The target is a DNA primase/polymerase from Enterococcaceae. Its binding site is built mostly from loops and strands, with exposed hydrophobic side chains lying among charged ones.

Target sequence: MANNYQAATELQKSGWSIYPLSPGTKIPIKGSSGWNDATNDSNQINEWWTEDATRNIGLMLEDHQMVVVDLDQHSETRNGVENYKKLASMYDPFPSTYTEITPGKGIHFFFKIPDGVIIQQETGAFADIFGRDDKGKSLSGIDIITKGVPIAPTMIISRSVGRAYEPIENVSLNNIAPAPDWLVNLLLKKPQEIKTQYRPVAKTGTAKKLDMIVQGAGEGSRNDHLTKLCGWLLWHGVDNQTLAELIYTANAYNEPPLKDKEVNQIIRSMIKKDLRGKAHGS

Starting minibinder, 89 residues: MKDKILEILGLDEEEVMEDVPLNFEDPWDFPESLKEYLKVLRDKGEISEEQYEKKSELLTIAMEMYMNNGSADVLDKEEVLEEYEKRAQ

Computed backbone of the complex, before any changes:
Amino acid sequence: MANNYQAATELQKSGWSIYPLSPGTKIPIKGSSGWNDATNDSNQINEWWTEDATRNIGLMLEDHQMVVVDLDQHSETRNGVENYKKLASMYDPFPSTYTEITPGKGIHFFFKIPDGVIIQQETGAFADIFGRDDKGKSLSGIDIITKGVPIAPTMIISRSVGRAYEPIENVSLNNIAPAPDWLVNLLLKKPQEIKTQYRPVAKTGTAKKLDMIVQGAGEGSRNDHLTKLCGWLLWHGVDNQTLAELIYTANAYNEPPLKDKEVNQIIRSMIKKDLRGKAHGS
Amino acid sequence: MKDKILEILGLDEEEVMEDVPLNFEDPWDFPESLKEYLKVLRDKGEISEEQYEKKSELLTIAMEMYMNNGSADVLDKEEVLEEYEKRAQ
């Protein structure tokens, strides 16, 4: 695996906030919160790559007011490079900007977002233009990344073959163009209503359980999801009224929600189980 | 996340739990536990070394997708398989 210590140090000195990824992958390092841990602090960056110089590098985007347009080559029917050419024909080609070729032979275009504008991260952007398949999956092959992204010289190892993110010729992170107006306008489909801040988290067990309240589950998992949440709430001593309100809230996020009869059966069964456990092995 | 990852790997939760405890409370322990189960299957001869290596990489790709988006909604078996095949090219 490649040594990335010097690259991380150069990014830090150039004013970038970065975060470590596990070697050979784009998984944030164990126990970390991914882009939420990104920093420009030289001591922290030196510690991360001294501990393991083969760690890959993620670049913070959101705090630098940046977006990455990711052109991915999934298949002939979902080819982001070809669909970009259609967008460029409809509007304008992208201006020259910092650009990387990805390990999968896709393209990352880096752009500055106008001050005061918020663009949300989106997998399969422009589905209204390129359509969706039978399962509702966007046919665009184009993603919009606004949180964090792997950056050169990050290397992905698959079956003993390393492939890196590589800048194209004659580009630099010092030359990031403003996003074209047509791109910004297309991505601003509706008024912003910020409901949650996303972050990848090394979560406490308590945080994982609290998050279950709004995660929801699909068919085949809904009962188990509510049962686990219910047991955890009872173990922590919530009263029955609080339990019922939280479990019904959680069921509203299931797809589709379980019927009230089944939710009530879960609640009653778990209360009965909890009372037996407290009577026998407190 | 759990159900989608098990689907991607073609694994049955009950069969996994007979041999390896699943820890849903730690996103770092859950994939490690699944790798241990895959080793058990290989050691029993129920999957080949090649199948073990493929399923292990599918797990890595799925965890990359999950952790970089923070949502199980991005986990799709077809997309994980497409990424796996793309990395072979």

All structures and binding outcomes here are computed, and none comes from a measurement. Every mutation is in the binder, and each mutant is built from and compared with the best design so far, called the reference.

What does p.Met67Phe do to a helix 4 methionine that rests against target Pro28?

Result: The modelled interface improves, and this mutant becomes the reference. Phe67 keeps the proline contact and also reaches target Ile27. A broad, flat ring probably suits this hydrophobic stretch of loop better than a flexible chain.

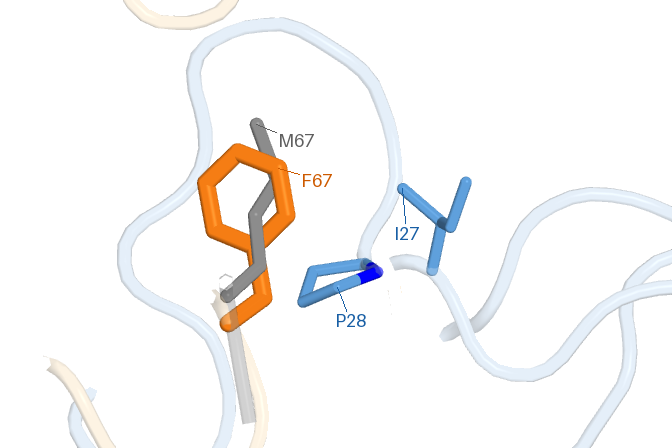
Mutation p.Met67Phe beside target Ile27 and Pro28, with the old side chain gray, the new one orange and target residues blue. Only one of the repeated predictions is pictured each time, with dashes for its possible hydrogen bonds; a bond that most other predictions lack is treated as absent in the text.

Does p.Asp3Glu matter, at a helix 1 position with no lasting target contact?

Result: The ranking is about the same, so the reference stays. Glu3 finds no steady partner either, as might be expected when an acid outside the interface simply gets longer.

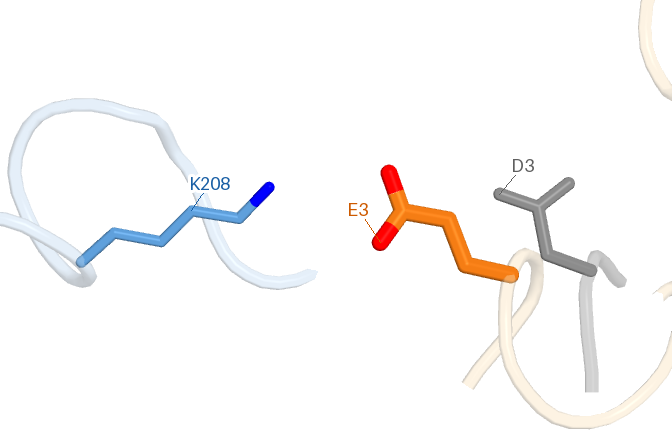
Mutation p.Asp3Glu, shown with target Lys208.

What follows from p.Asp76Asn with p.Lys86Ala? Asp76, in a binder loop, forms a salt bridge with target Lys137, and Lys86, in helix 5, forms one with target Asp72.

Result: The prediction hardly moves, and neither mutation is kept. Asn76 only grazes target Lys137, while Ala86 sits against target His74, which also gains a hydrogen bond from binder Glu83. The new contacts may offset the lost bridges, or those bridges may contribute little.

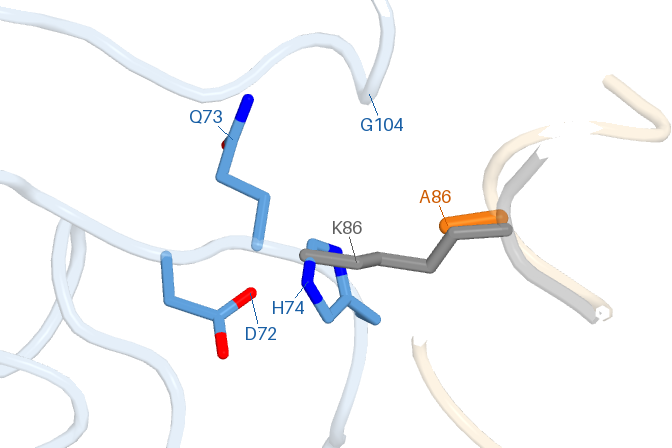
Mutation p.Lys86Ala with target Asp72, Gln73, His74 and Gly104.

How do p.Pro31Gln and p.Lys35Glu fare in helix 3, where neither original residue steadily touches the target?

Result: The pair is expected to help, and both enter the reference. Gln31 just brushes target Ile27, and Glu35 has no steady contact. Nearby, binder Trp28 gains a hydrogen bond to the backbone of target Pro28 and a contact with target Ser32, while binder Asp29 forms a salt bridge with target Lys30. Removing a rigid proline or reversing a charge may let the helix settle differently, but the two effects cannot be separated.

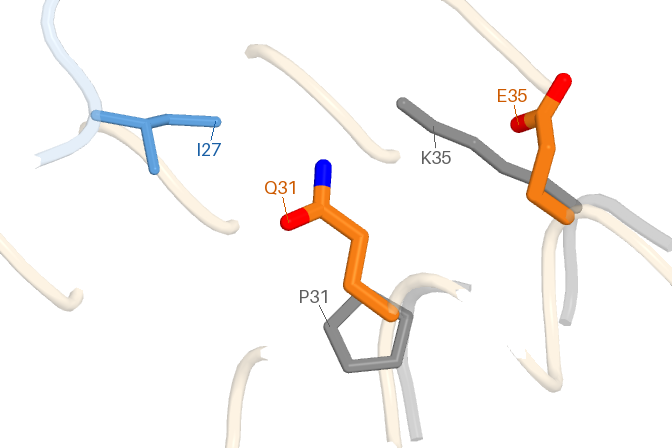
Mutations p.Pro31Gln and p.Lys35Glu with target Ile27.

What happens with p.Glu78Lys and p.Lys86Leu in helix 5? In the reference, Glu78 pairs with target Lys135 while lying near target Asp133, and Lys86 pairs with target Asp72.

Result: This mutant ranks worse and is set aside. Both salt bridges go, Leu86 meets target Gly104, and Lys78 brings its positive charge near target Arg78. That repulsion is a plausible cause, since an earlier mutant tolerates losing Lys86, though neither mutation is tested alone.

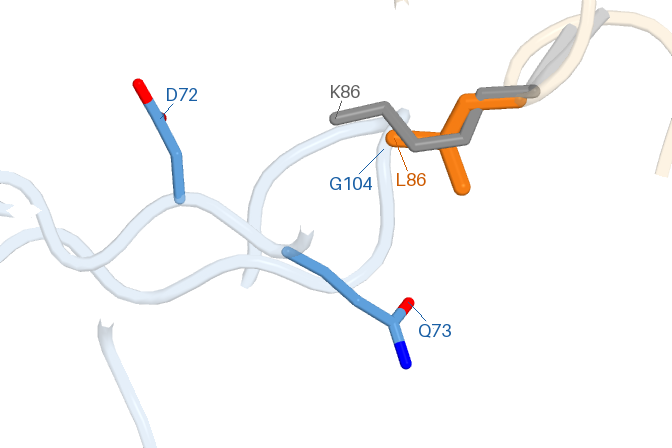
Mutation p.Lys86Leu with target Asp72, Gln73 and Gly104.

Binder Met63, in helix 4, lightly touches target Ile27, so what comes of p.Met63Ile?

Result: Binding is less likely, by the model, and Met63 stays. Ile63 makes fuller contact with target Ile27, but binder Trp28 loses touch with target Ser32. A side chain branched near the backbone may fit the helix less comfortably and disturb neighbouring packing.

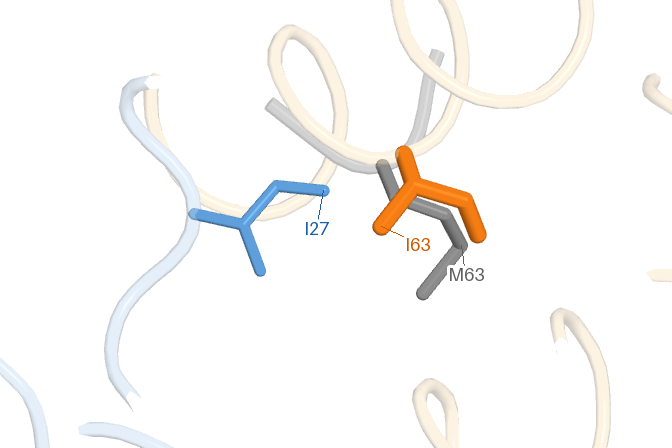
Mutation p.Met63Ile beside target Ile27.

What is the combined effect of p.Glu64Asp, p.Glu78Leu and p.Tyr84Phe? Glu64, in helix 4, hydrogen-bonds to the backbone of target Lys26 and lies against target Lys26 and Ile27. In helix 5, Glu78 pairs with target Lys135, and Tyr84 meets target Arg159 through packing and a backbone hydrogen bond.

Result: The modelled interface deteriorates sharply, and all three are discarded. The binder can no longer be placed reliably, so its new contacts are unknown. The shorter Asp64 might fail to reach the target backbone, but any of the three could contribute.

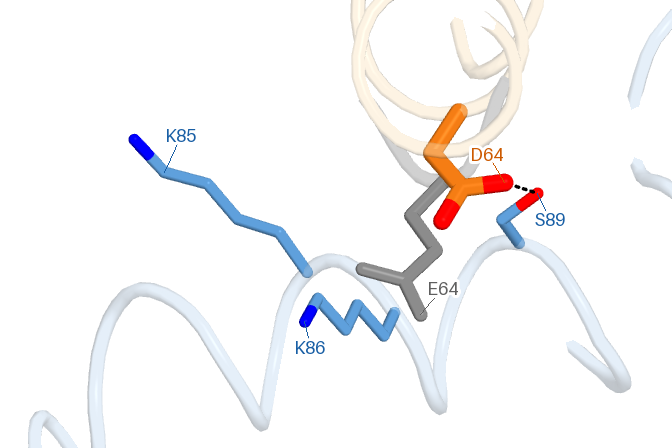
Mutation p.Glu64Asp with target Lys85, Lys86 and Ser89, the old binder overlaid on the new pose.

And p.Tyr84Gln alone, replacing the ring that lies against target Arg159?

Result: It is expected to hurt, so the reference keeps tyrosine. Gln84 scarcely reaches the arginine. Binder Glu57 now leans on that residue, while binder Trp28 loses target Ser32. An aromatic ring probably offers arginine a broad surface that glutamine cannot supply.

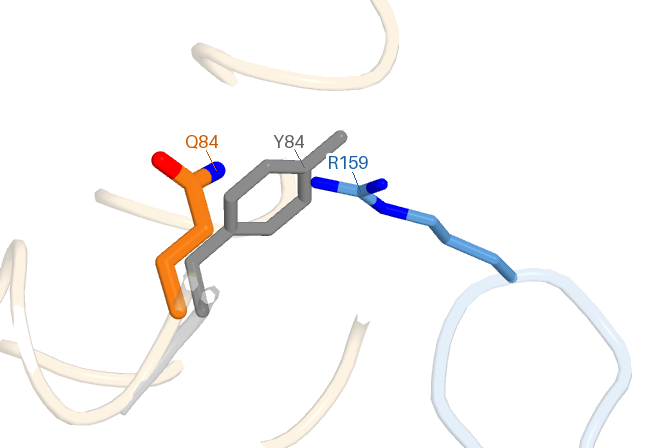
Mutation p.Tyr84Gln beside target Arg159.

How does the model respond to p.Glu32Tyr with p.Phe67Ile? Glu32, in helix 3, forms a salt bridge with target Lys30, and Phe67 covers target Ile27 and Pro28.

Result: The mutant ranks far worse and is dropped. No dependable pose emerges to explain why. Removing both a charge pair and an aromatic ring may loosen two holds on the same target loop, with the share of each unknown.

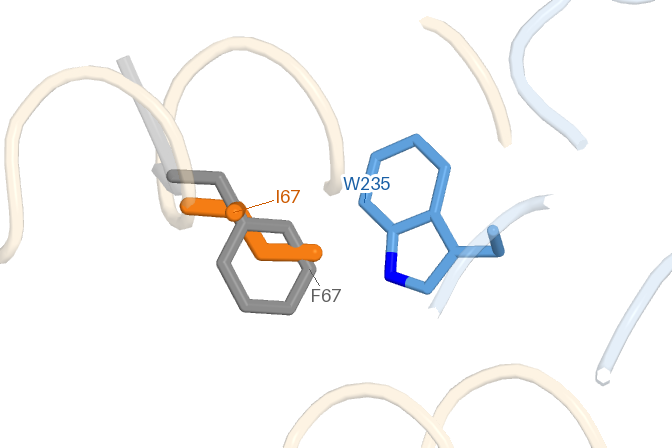
Mutation p.Phe67Ile with target Trp235, the old binder overlaid on the new pose.

What does p.Trp28Phe change in helix 3? Binder Trp28 lies along the target loop from Pro28 to Ser32 and hydrogen-bonds to the backbone of that proline.

Result: Predicted binding is much the same, and Trp28 remains. Phe28 lacks the hydrogen bond but still covers target Pro28 through Gly31, and binder Glu32 adds packing against target Lys30. Aromatic coverage seems to matter more here than the hydrogen bond.

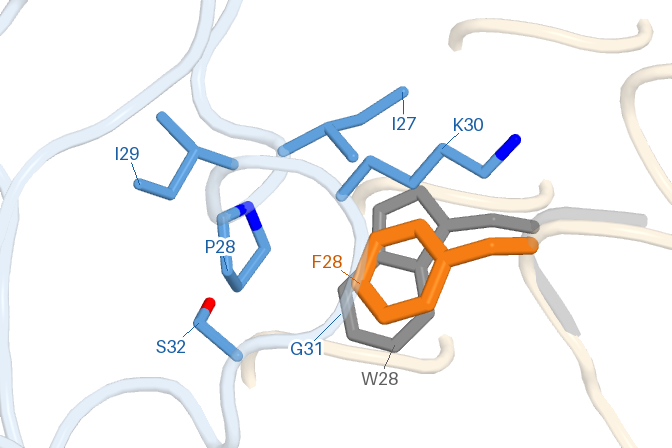
Mutation p.Trp28Phe with the target loop from Ile27 to Ser32.

Where do p.Asp19Leu, p.Thr60Ile and p.Asn68Met lead? Asp19, in helix 2, has no steady target partner. In helix 4, Thr60 touches target Thr25, and the backbone of Asn68 hydrogen-bonds to target Gln121.

Result: By the model, this mutant is more likely to bind, and it becomes the reference. Met68 retains the backbone bond and adds packing against target Val149 and Pro150. Ile60 still touches target Thr25, and Leu19 has no regular contact. Binder Met63 also settles against target Ile27, and binder Arg87 against target Ile156. Wider hydrophobic contact is a likely explanation, although no single mutation can take the credit.

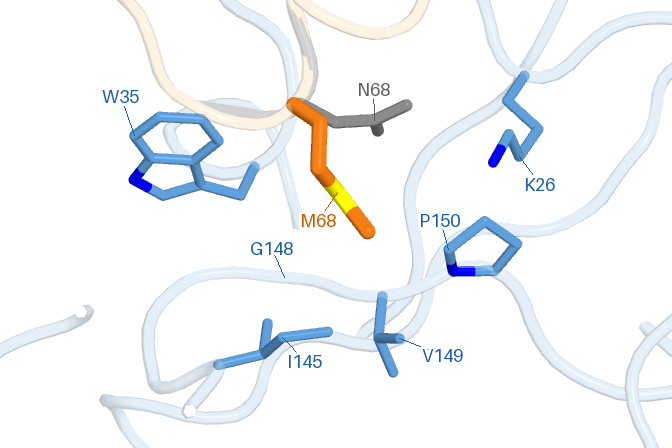
Mutation p.Asn68Met with target Lys26, Trp35, Ile145, Gly148, Val149 and Pro150.

In helix 5, binder Glu82 hydrogen-bonds to target His74 and forms a salt bridge with target Arg78. What does p.Glu82Thr do?

Result: The mutant ranks about level with the reference and is not adopted. Thr82 rests against target His74, while binder Glu79 takes over the bridge to target Arg78. The neighbouring acid apparently compensates.

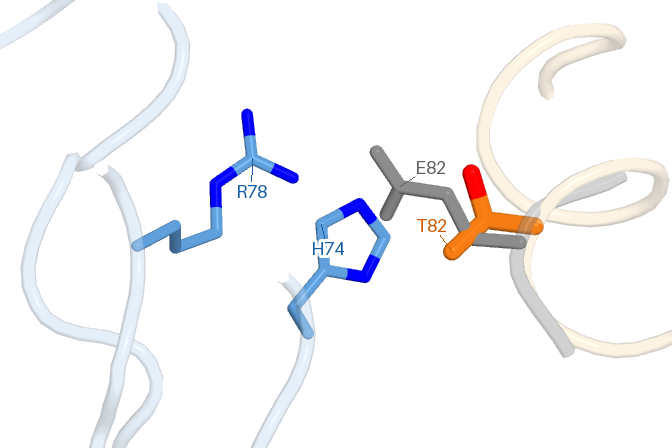
Mutation p.Glu82Thr with target His74 and Arg78.

What about p.Lys86Tyr, which replaces the binder's salt-bridge partner for target Asp72?

Result: No clear change is predicted, so Lys86 stays. Tyr86 lies against target His74, Gly104 and Lys105, and the hydrogen bond to that histidine passes from binder Glu82 to Glu83. Packing may roughly replace the charge pair.

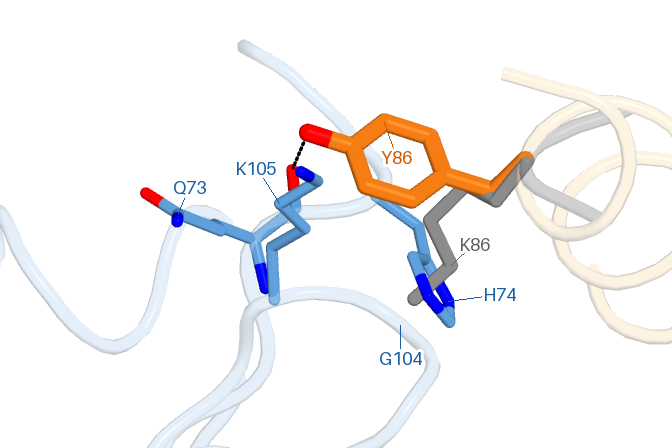
Mutation p.Lys86Tyr with target Gln73, His74, Gly104 and Lys105, the old binder overlaid on the new pose.

How does p.Glu32Asp with p.Phe67Met compare? These alter the acid that touches and pairs with target Lys30, and the ring over target Ile27 and Pro28.

Result: The modelled interface deteriorates, and the reference stands. Asp32 keeps the salt bridge but loses the packing, while Met67 touches both hydrophobic residues. Loss of the ring would fit the earlier preference for phenylalanine over methionine, though the shorter acid may also matter.

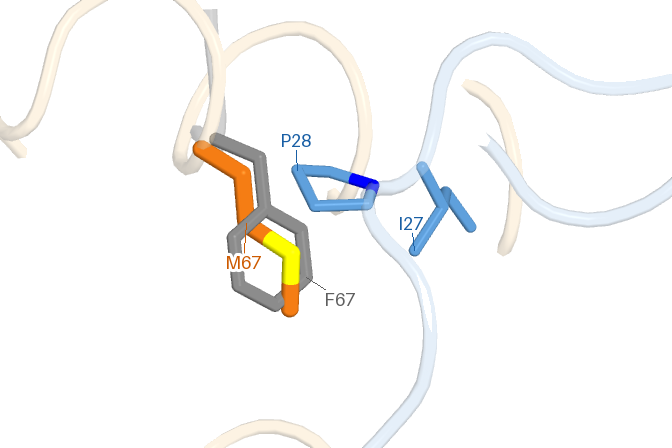
Mutation p.Phe67Met beside target Ile27 and Pro28.

What if p.Phe67Leu alone replaces the ring resting on target Ile27 and Pro28?

Result: It is expected to hurt greatly and is rejected. Leu67 touches only target Pro28. Hydrophobic character by itself seems insufficient, which suggests that shape matters here.

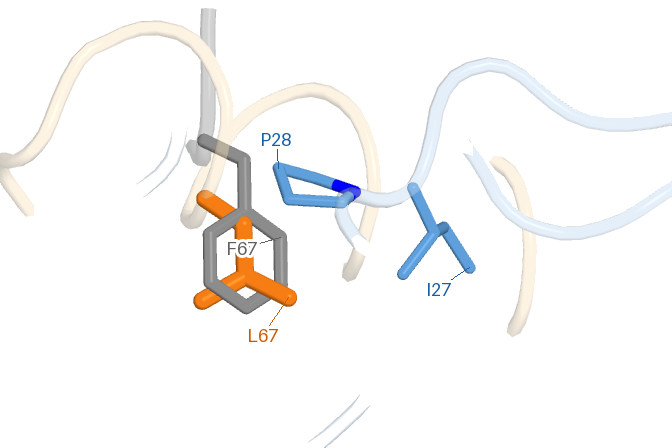
Mutation p.Phe67Leu beside target Ile27 and Pro28.

How does p.Phe67Ala fare, trading that same ring over target Ile27 and Pro28 for a methyl group?

Result: It ranks worse, and Phe67 is retained. Ala67 touches only target Pro28, binder Trp28 picks up target Ile27, and binder Arg87 loses target Ile156. The missing ring is again the likely cost. The tryptophan may partly fill in, but the contacts do not establish why alanine suffers less than leucine.

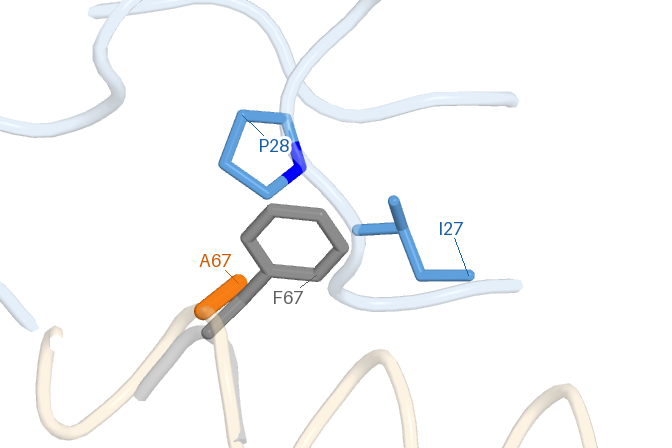
Mutation p.Phe67Ala beside target Ile27 and Pro28.

The best design overall carries p.Asp19Leu, p.Pro31Gln, p.Lys35Glu, p.Thr60Ile, p.Met67Phe and p.Asn68Met. It ranks far better than the start, and its interface is predicted with confidence.

Final sequence: MKDKILEILGLDEEEVMELVPLNFEDPWDFQESLEEYLKVLRDKGEISEEQYEKKSELLIIAMEMYFMNGSADVLDKEEVLEEYEKRAQ

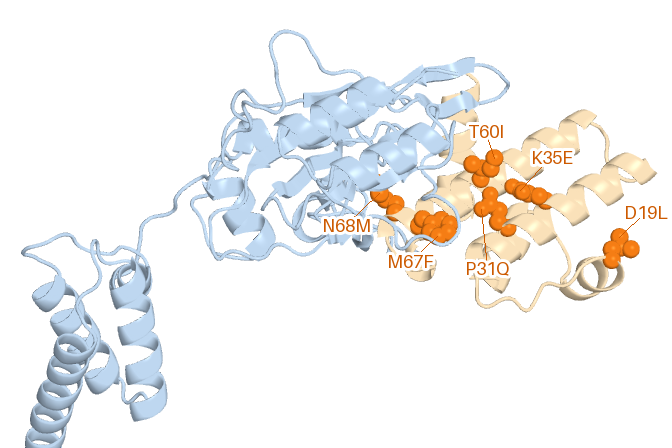
The whole final complex, with the target pale blue, the binder pale orange and side chains that differ from the start as orange spheres.

The predictions favor a binder that covers the target loop from Thr25 to Gly31 with aromatic and other hydrophobic side chains. The clearest preference is phenylalanine at binder position 67, over target Ile27 and Pro28. Binder position 28 accepts tryptophan or phenylalanine, and position 63 prefers methionine to isoleucine. Beyond that loop, tyrosine at binder position 84 suits target Arg159 better than glutamine does. Binder Met68, reaching target Val149 and Pro150, is favored as part of a set with binder Ile60 and Leu19, and binder Gln31 and Glu35 are favored as a pair.

Around this core, the best model places binder Asp29 and Glu32 against target Lys30, binder Glu57 against target Arg159, and binder Glu64 against the backbone of target Lys26, though none is tested alone. The salt bridges at binder positions 82 and 86 appear replaceable. The predictions argue against giving up the rings at binder positions 67 and 84 and, more tentatively, against altering binder Glu32 or Glu64 or placing a positive charge near target Arg78.